# Mutating an antibody Fv against a DUF6173 family protein

The target was a DUF6173 family protein from Clostridiaceae.

Target sequence: MELNYLNASGKSAVTGNPPLKEILNAIQAFEQNLEEHQEIALKLGGFGQSLTMFAEEIQCINDNMILFKGVSPHGEACTLIQHISQVNFILAAVPKSRDAETARRIKFMI

Starting Fv: VH: EVQLVESGGGLVQPGGSLRLSCATSGYTFNIYLMHWVRQAPGKGLEWVASIDPSSGSTNYNQRFKGRFTISLDKSKRTAYLQMNSLRAEDTAVYYCASSGVDVLDYWGQGTLVTVSS VL: DIQMTQSPSSLSASVGDRVTITCRASQSLSGDFSGDLHWYQQKPGKAPKVLISYVSRLVSGVPSRFSGSGSGTDFTLTISSLQPEDFATYYCQHYDDGVFTFGQGTKVEIK

Predicted structure:
């Protein structure tokens, strides 16, 4: 499988699965439009609750499965696993933590 | 530099109308929600409404049912609050603010609306 | 609708004092991962500014004497050693599905 995303020259690298490519490109584009002090929080609905994760890393298990790794608001490590047909999170622009020198940017481990 | 600048406040009689404006600059307008938040003299903050510039979708505090309308003009990078049937209790400083979703990260300086005979 | 109630409504304190402000939700904000509770500082004549996002995450430029904690229905903002610039009004704010709710505020005054 080959992952695609836009680079600084405007050229794209191609994935083998168009729906996965579109999801990853949308996340990257959202991140590129953030203010310097802002980073992404993933927000999910579930069990009548809103859950938040500060995403640090994205991995693709295969053409259809995405892993998000990050930390909870309380600093606990967490992993979100979703099939691309069940993706239902919101990307939220939030201020970075004071303790971080720079705002988080997601590491794409594809 | 991000700036949000409110205008249009002033003195108005009960039953009157005003339209507030919030001019924005220094950030990507389409990815942030625009809000109005008010504060009556000596009182706390009260969220009024939000609008999503990308979709035009709006949300309102139920307390202002039908009297206040939030809108925007993308070409001017400006949000508006149309206030109708104004009452003395609507006297407040009105702030515009922006958020990604849930954190009001940027705020304007506020504009005073006084509803009085 | 979830209501946010702050306590106390006001307090008087001296420079160097430890100050604790509470924010109570009318319903549990539920789960260890539910962190849509934020704190703002407002000085007289000025707009609010965010101090803490998601219960405990200090925003850039906020001194380490500020801290936040809590879960469920009860949340706290603590100032470990009050400074002259900290005399202000503090608000908690909750977000739920497009709706923004502020607490009524806590005014911190010089004794």
């Amino acid at each position: 499988m080959e992952l695609n995303y836009l680079n600084a020259s405007g050229k794209s690298a191609v994935t083998g699965n168009p729906p996965l490519k579109e999801i990853l490109n949308a996340i990257q584009a959202f991140e590129q439009n953030l203010e310097e002090h802002q980073e992404i929080a993933l927000k999910l609905g579930g069990f009548g609750q809103s859950l938040t994760m500060f995403a640090e890393e994205i991995q693709c298990i295969n053409d259809n499965m995405i892993l998000f790794k990050g930390v909870s608001p309380h600093g606990e490590a967490c992993t979100l696993i979703q099939h691309i047909s069940q993706v239902n999170f919101i990307l939220a622009a939030v201020p970075k933590s004071r303790d971080a020198e720079t705002a988080r940017r997601i590491k794409f481990m594809i | 530099e991000v700036q949000l600048v409110e205008s249009g406040g002033g003195l108005v009689q009960p039953g009157g109308s005003l339209r507030l404006s919030c001019a924005t600059s220094g950030y990507t307008f389409n990815i942030y929600l625009m809000h109005w938040v008010r504060q009556a003299p000596g009182k706390g903050l009260e969220w009024v409404a939000s609008i999503d510039p990308s979709s035009g979708s709006t949300n309102y505090n139920q307390r202002f049912k039908g009297r206040f309308t939030i809108s925007l003009d993308k070409s001017k990078r400006t949000a508006y609050l149309q206030m109708n049937s104004l009452r003395a209790e609507d006297t407040a400083v009105y702030y515009c603010a922006s958020s990604g979703v849930d954190v009001l990260d940027y705020w304007g300086q506020g504009t005073l609306v006084t509803v009085s005979s | 609708d979830i209501q946010m109630t702050q306590s106390p409504s006001s307090l008087s304190a001296s420079v160097g004092d430890r100050v604790t402000i509470t924010c109570r939700a009318s319903q549990s904000l539920s789960g260890d991962f539910s962190g849509d509770l934020h704190w703002y500082q407002q000085k007289p004549g000025k707009a609010p500014k965010v101090l803490i996002s998601y219960v405990s995450r200090l925003v850039s430029g906020v001194p380490s004497r500020f801290s936040g904690s809590g879960s469920g229905t009860d949340f706290t903002l603590t100032i470990s050693s009050l400074q002259p610039e900290d005399f202000a009004t503090y608000y908690c704010q909750h977000y739920d599905d497009g709706v923004f709710t502020f607490g009524q505020g806590t005014k911190v005054e010089i004794k």

The modelled site spanned a helix bearing target F30 and N33, strands including Q38–L44 and F89–P95, and neighbouring loops. All structures were computed, and each effect on binding reflects a prediction about the interface rather than a measurement.

Antibody residues are labelled heavy or light and numbered sequentially along each chain. Each design was compared with the parent, the best design up to then.

## 1. Heavy D102→K

This charge reversal in CDR-H3 was expected to hurt. Neither the starting Fv nor the mutant could be placed reliably on the target, so contacts offered no explanation.

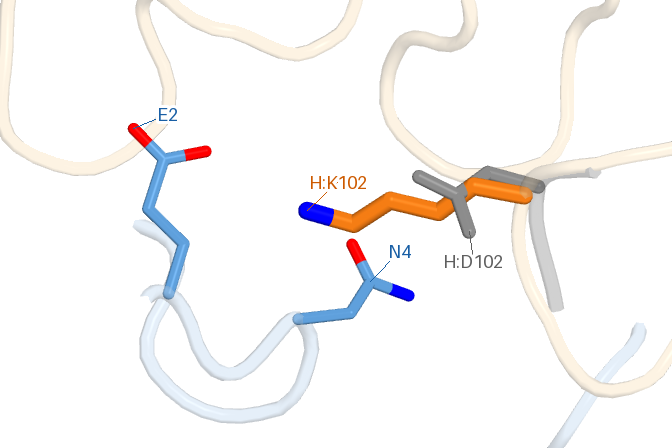
Heavy D102→K near target E2 and N4, with the parent overlaid on the new pose (old side chain gray, new orange, target residues blue). Here and below, any dashes link polar atoms that lie close in one sampled model; the discussion ignores those that don't recur across predictions.

## 2. Heavy Y32→R, light L58→F and S60→Q

Together, these CDR-H1 and CDR-L2 mutations were expected to hurt. The pose stayed uncertain, and none could be singled out.

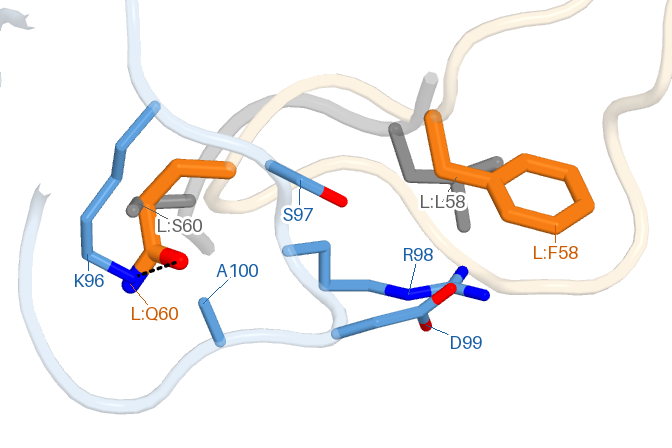
Light S60→Q and L58→F beside target K96–A100.

## 3. Heavy Y32→P

Proline here was also expected to hurt. It may have constrained CDR-H1 unfavorably, but there was no dependable pose to inspect.

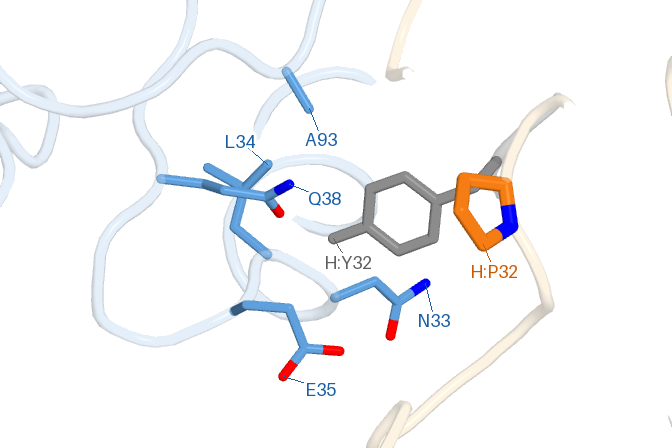
Heavy Y32→P near target L34, Q38 and A93.

## 4. Heavy Y27→I, light S53→E and V59→T

This combination, spanning CDR-H1, the light framework and CDR-L2, was expected to hurt. The binding geometry remained unresolved, and the starting Fv stayed the parent.

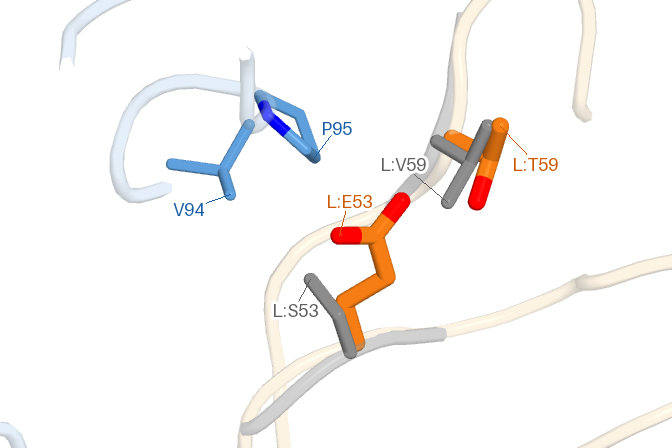
Light V59→T and S53→E near target V94 and P95, with the parent overlaid on the new pose.

## 5. Heavy Y32→M

Methionine was expected to help greatly, and this design became the parent. A credible pose emerged, with heavy M32 just grazing target Q38 and A93. So little contact hardly explained the gain. Perhaps a flexible, uncharged chain let CDR-H1 settle where tyrosine and proline did not.

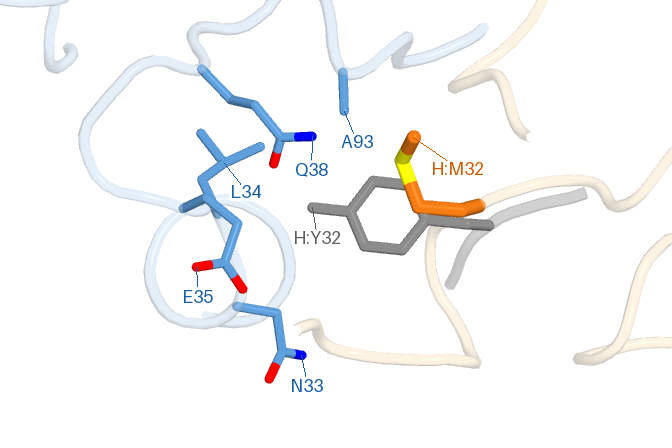
Heavy Y32→M near target L34, Q38 and A93.

## 6. Heavy I31→F, light D32→L and F33→N

These mutations were expected to hurt badly. Heavy F31 kept isoleucine's contacts with target F30, N33 and L34 and added A93. Light L32 newly met target L51, while light position 33 still lacked a consistent partner. However, heavy Y27 left target E35, and heavy T28 lost its packing on target N33 and its hydrogen bond to that backbone. The bulkier ring may have displaced CDR-H1, though it was not tested alone.

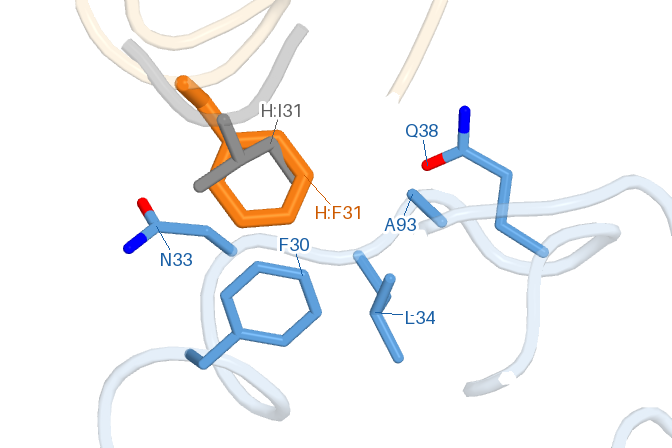
Heavy I31→F near target F30, N33, L34 and A93.

## 7. Heavy D102→N

Removing this charge was expected to hurt severely. Heavy D102 had formed a salt bridge with target K43, and with asparagine the pose became unreliable. Because the two side chains are similar in size, the charge was probably what mattered.

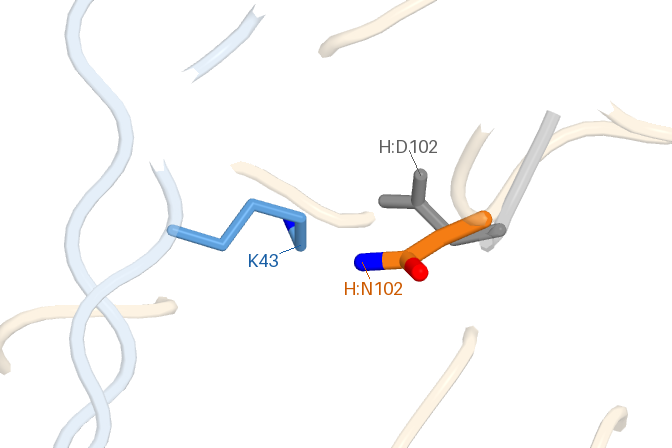
Heavy D102→N beside target K43, with the mutant overlaid on the parent's pose.

## 8. Heavy V101→F

The larger side chain was expected to hurt. Valine had rested against target K43 and A92. Phenylalanine kept both and reached target I90, while heavy D105 gained contact with target H37. The added contacts did not explain the decline, although a ring might crowd the neighbouring salt bridge.

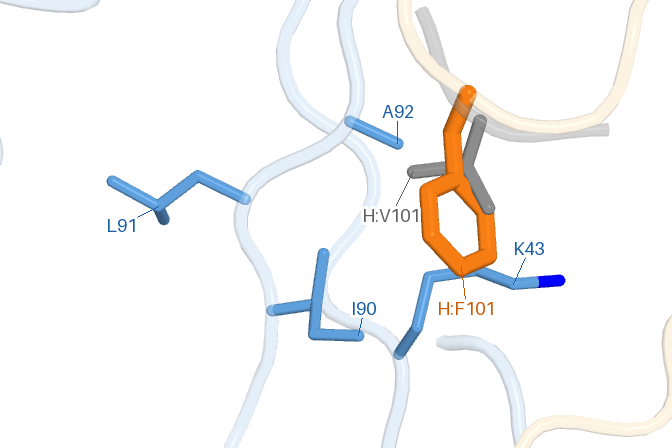
Heavy V101→F near target K43, I90 and A92.

## 9. Heavy G100→E

Glutamate at this CDR-H3 position was expected to hurt greatly. Glycine had only brushed target A93, and the mutant could not be placed reliably. There was probably little room for a long, charged side chain against the strand.

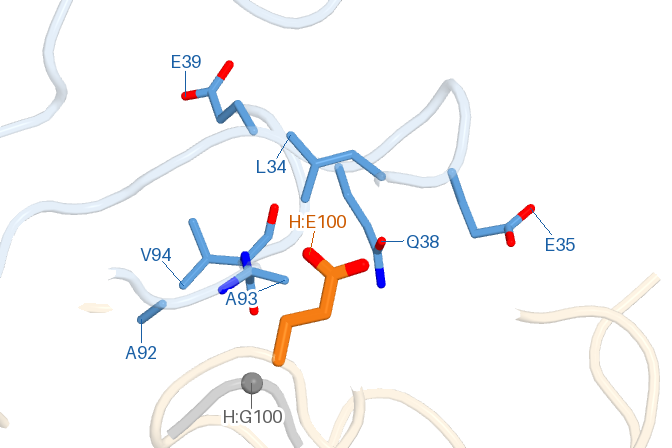
Heavy G100→E near target Q38, E39 and A93, with the mutant overlaid on the parent's pose.

## 10. Heavy T28→N and D105→E, light S56→P

This set was expected to help, and all three were carried forward. Heavy T28 had hydrogen-bonded to the backbone of target N33; asparagine still bonded to that residue and used its own backbone to bond to target E35. Heavy E105 kept aspartate's hydrogen bond to target H37 and contact with P95, and added a bond to Q38, plausibly through its longer reach. Light P56 settled against target P73 and H74, which serine had only skimmed.

Elsewhere, heavy L33, heavy D52 and light Y54 picked up target A8, S9 and A41, respectively, while heavy V103 left target P95 and light R57 left target K96. No single mutation could be credited.

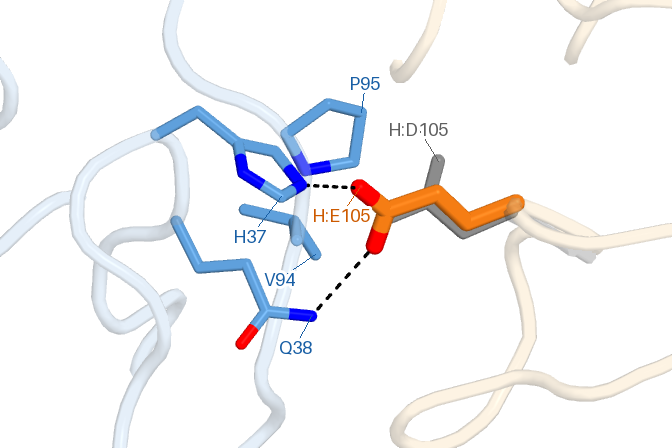
Heavy D105→E near target H37, Q38 and P95.

## 11. Heavy Y106→F, light Y54→M and P56→D

The three together were expected to hurt considerably. Lacking the hydroxyl, heavy F106 still touched target H37 but lost the hydrogen bonds to H37 and Q38. Light M54 gave up target A41 and T52, and light D56 scarcely reached target P73 and H74. The pose moved, and heavy N28 lost its bond to target E35. Weakening both chains' contacts at once probably contributed.

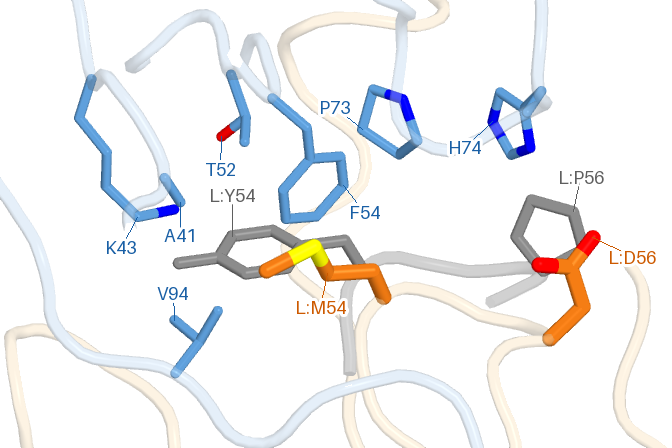
Light Y54→M and P56→D near target A41, T52, F54, P73 and H74.

## 12. Heavy Y27→N, N28→H and E105→L

These were expected to hurt. Heavy N27 and H28 made only glancing contact with target N33 and E35, replacing close packing and hydrogen bonds. Heavy L105 lay against target Q38, V94 and P95 without glutamate's hydrogen bonds, and heavy Y106 lost target H37. New contacts from heavy V2 and CDR-L1 apparently did not compensate.

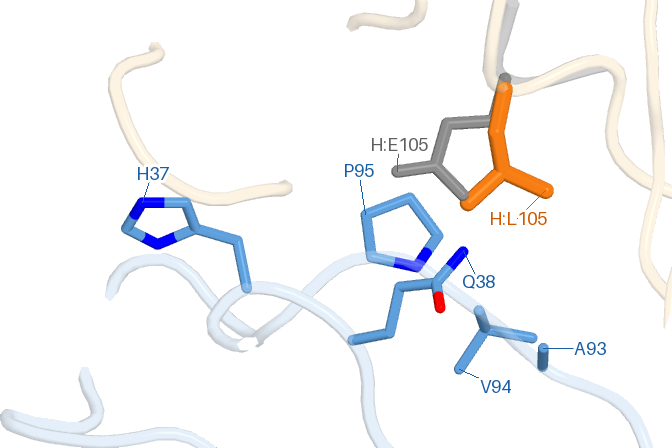
Heavy E105→L near target H37, Q38, V94 and P95.

## 13. Light F33→N

On its own, this mutation was expected to make little difference, and the parent was kept. Phenylalanine had leaned on target L51, whereas asparagine just brushed target S50. That hydrophobic contact seemed dispensable in this parent.

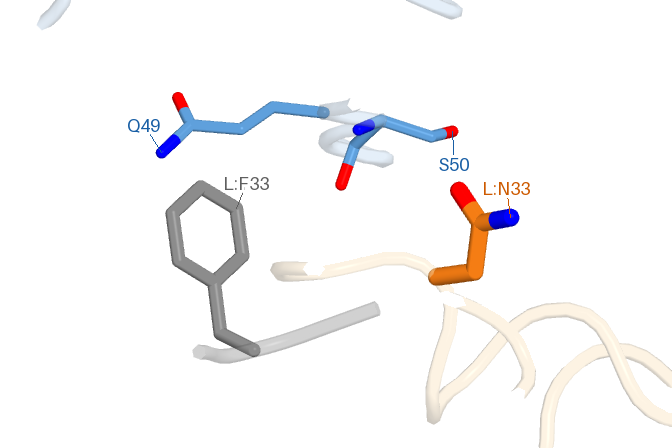
Light F33→N near target Q49 and S50, with the parent overlaid on the new pose.

## 14. Light F33→L

Leucine was expected neither to help nor to hurt, and was not retained. It traded target L51 for faint contacts with S72, H74 and E76, again suggesting a tolerant position.

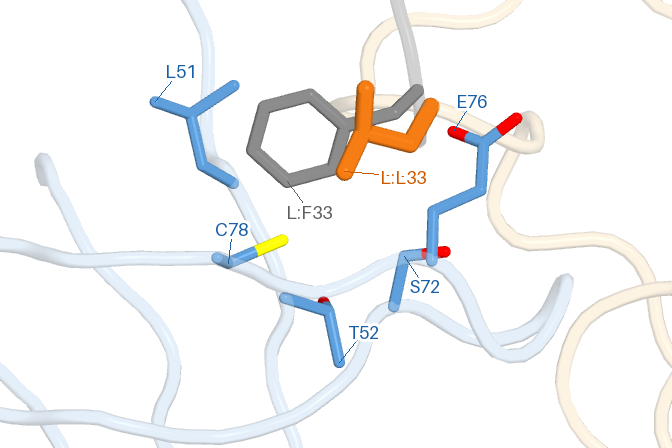
Light F33→L near target L51, S72 and E76.

## 15. Heavy E105→Q, light Y54→F and R57→Q

This trio was expected to hurt. Heavy Q105 kept the hydrogen bond to target Q38 but not to H37, and light F54 lost target A41. Light Q57 escaped a like charge at target R104, but forfeited arginine's salt bridge with target E39 and its bond to the P95 backbone. Heavy N28 also lost its bond to target E35. The missing polar links were a plausible joint cause.

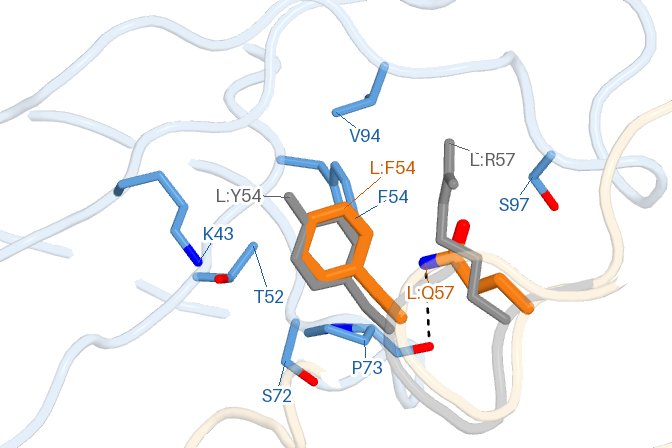
Light Y54→F and R57→Q near target T52, F54, P73 and S97.

## 16. Light L58→N

Essentially no change was expected, and leucine stayed. It had lain against target R98, with a hydrogen bond between their backbones. Asparagine still touched that residue and bonded to its backbone, adding bonds to target S97 and D99, while light R57 lost target S97. The new bonds may merely have replaced bonds to water.

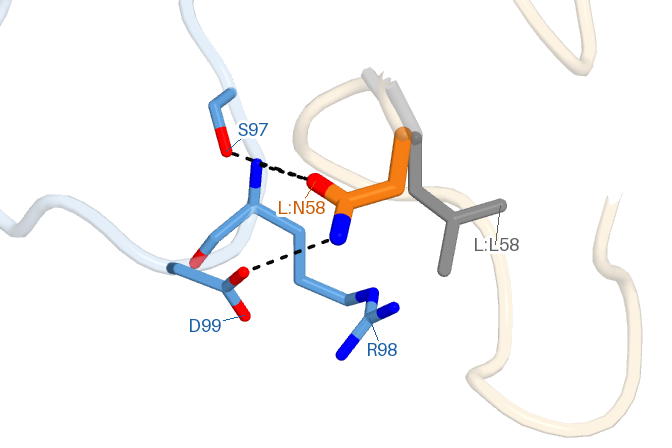
Light L58→N beside target S97, R98 and D99.

## 17. Light S60→G

Glycine was expected to help, and was kept. It preserved the backbone-to-backbone bond with target K96 while shedding serine's other contacts there. In CDR-L1, light D32 gained bonds to the backbone of target F47 and G48, and light F33 met target L44, while heavy-chain contacts with target A8 and S9 disappeared. The benefit may have been indirect, with glycine letting the light chain seat differently.

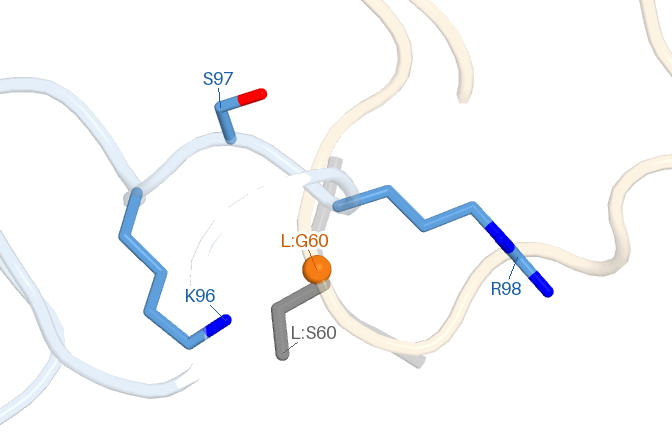
Light S60→G beside target K96, S97 and R98.

## The best design

Design 17 was best overall, carrying heavy T28→N, Y32→M and D105→E with light S56→P and S60→G. Together these were expected to help greatly relative to the start, and the interface was predicted with confidence.

Final Fv: VH: EVQLVESGGGLVQPGGSLRLSCATSGYNFNIMLMHWVRQAPGKGLEWVASIDPSSGSTNYNQRFKGRFTISLDKSKRTAYLQMNSLRAEDTAVYYCASSGVDVLEYWGQGTLVTVSS VL: DIQMTQSPSSLSASVGDRVTITCRASQSLSGDFSGDLHWYQQKPGKAPKVLISYVPRLVGGVPSRFSGSGSGTDFTLTISSLQPEDFATYYCQHYDDGVFTFGQGTKVEIK

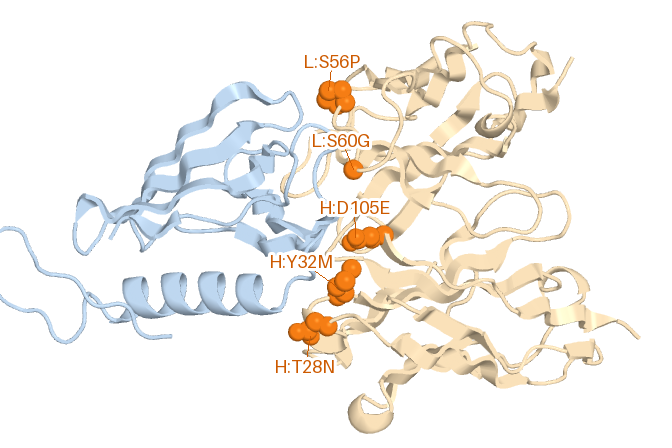
The final complex, with the target pale blue, the binder pale orange and mutated side chains as orange spheres.

## What this target wants

On the heavy chain, the predictions favored a negative charge at D102 facing target K43, and hydrogen-bonding side chains at E105 and Y106 facing target H37 and Q38. In CDR-H1, they favored methionine at heavy 32, with heavy Y27, N28 and I31 covering target F30 and N33–E35.

On the light chain, the favored interface set aromatic Y54 against target F54 and V94, and compact P56 against target P73 and H74. Light R57 and D36 formed salt bridges with target E39 and K43, respectively. Light D32 bonded to the backbone of target G46–Q49, while light L58 and G60 paired backbones with target R98 and K96.

The predictions disfavored neutralizing heavy D102, or placing glutamate at heavy 100, phenylalanine at heavy 101 or proline at heavy 32. They also went against combinations that stripped hydrogen bonds from target N33, H37 or Q38. Extra contacts alone did not reliably improve predicted binding.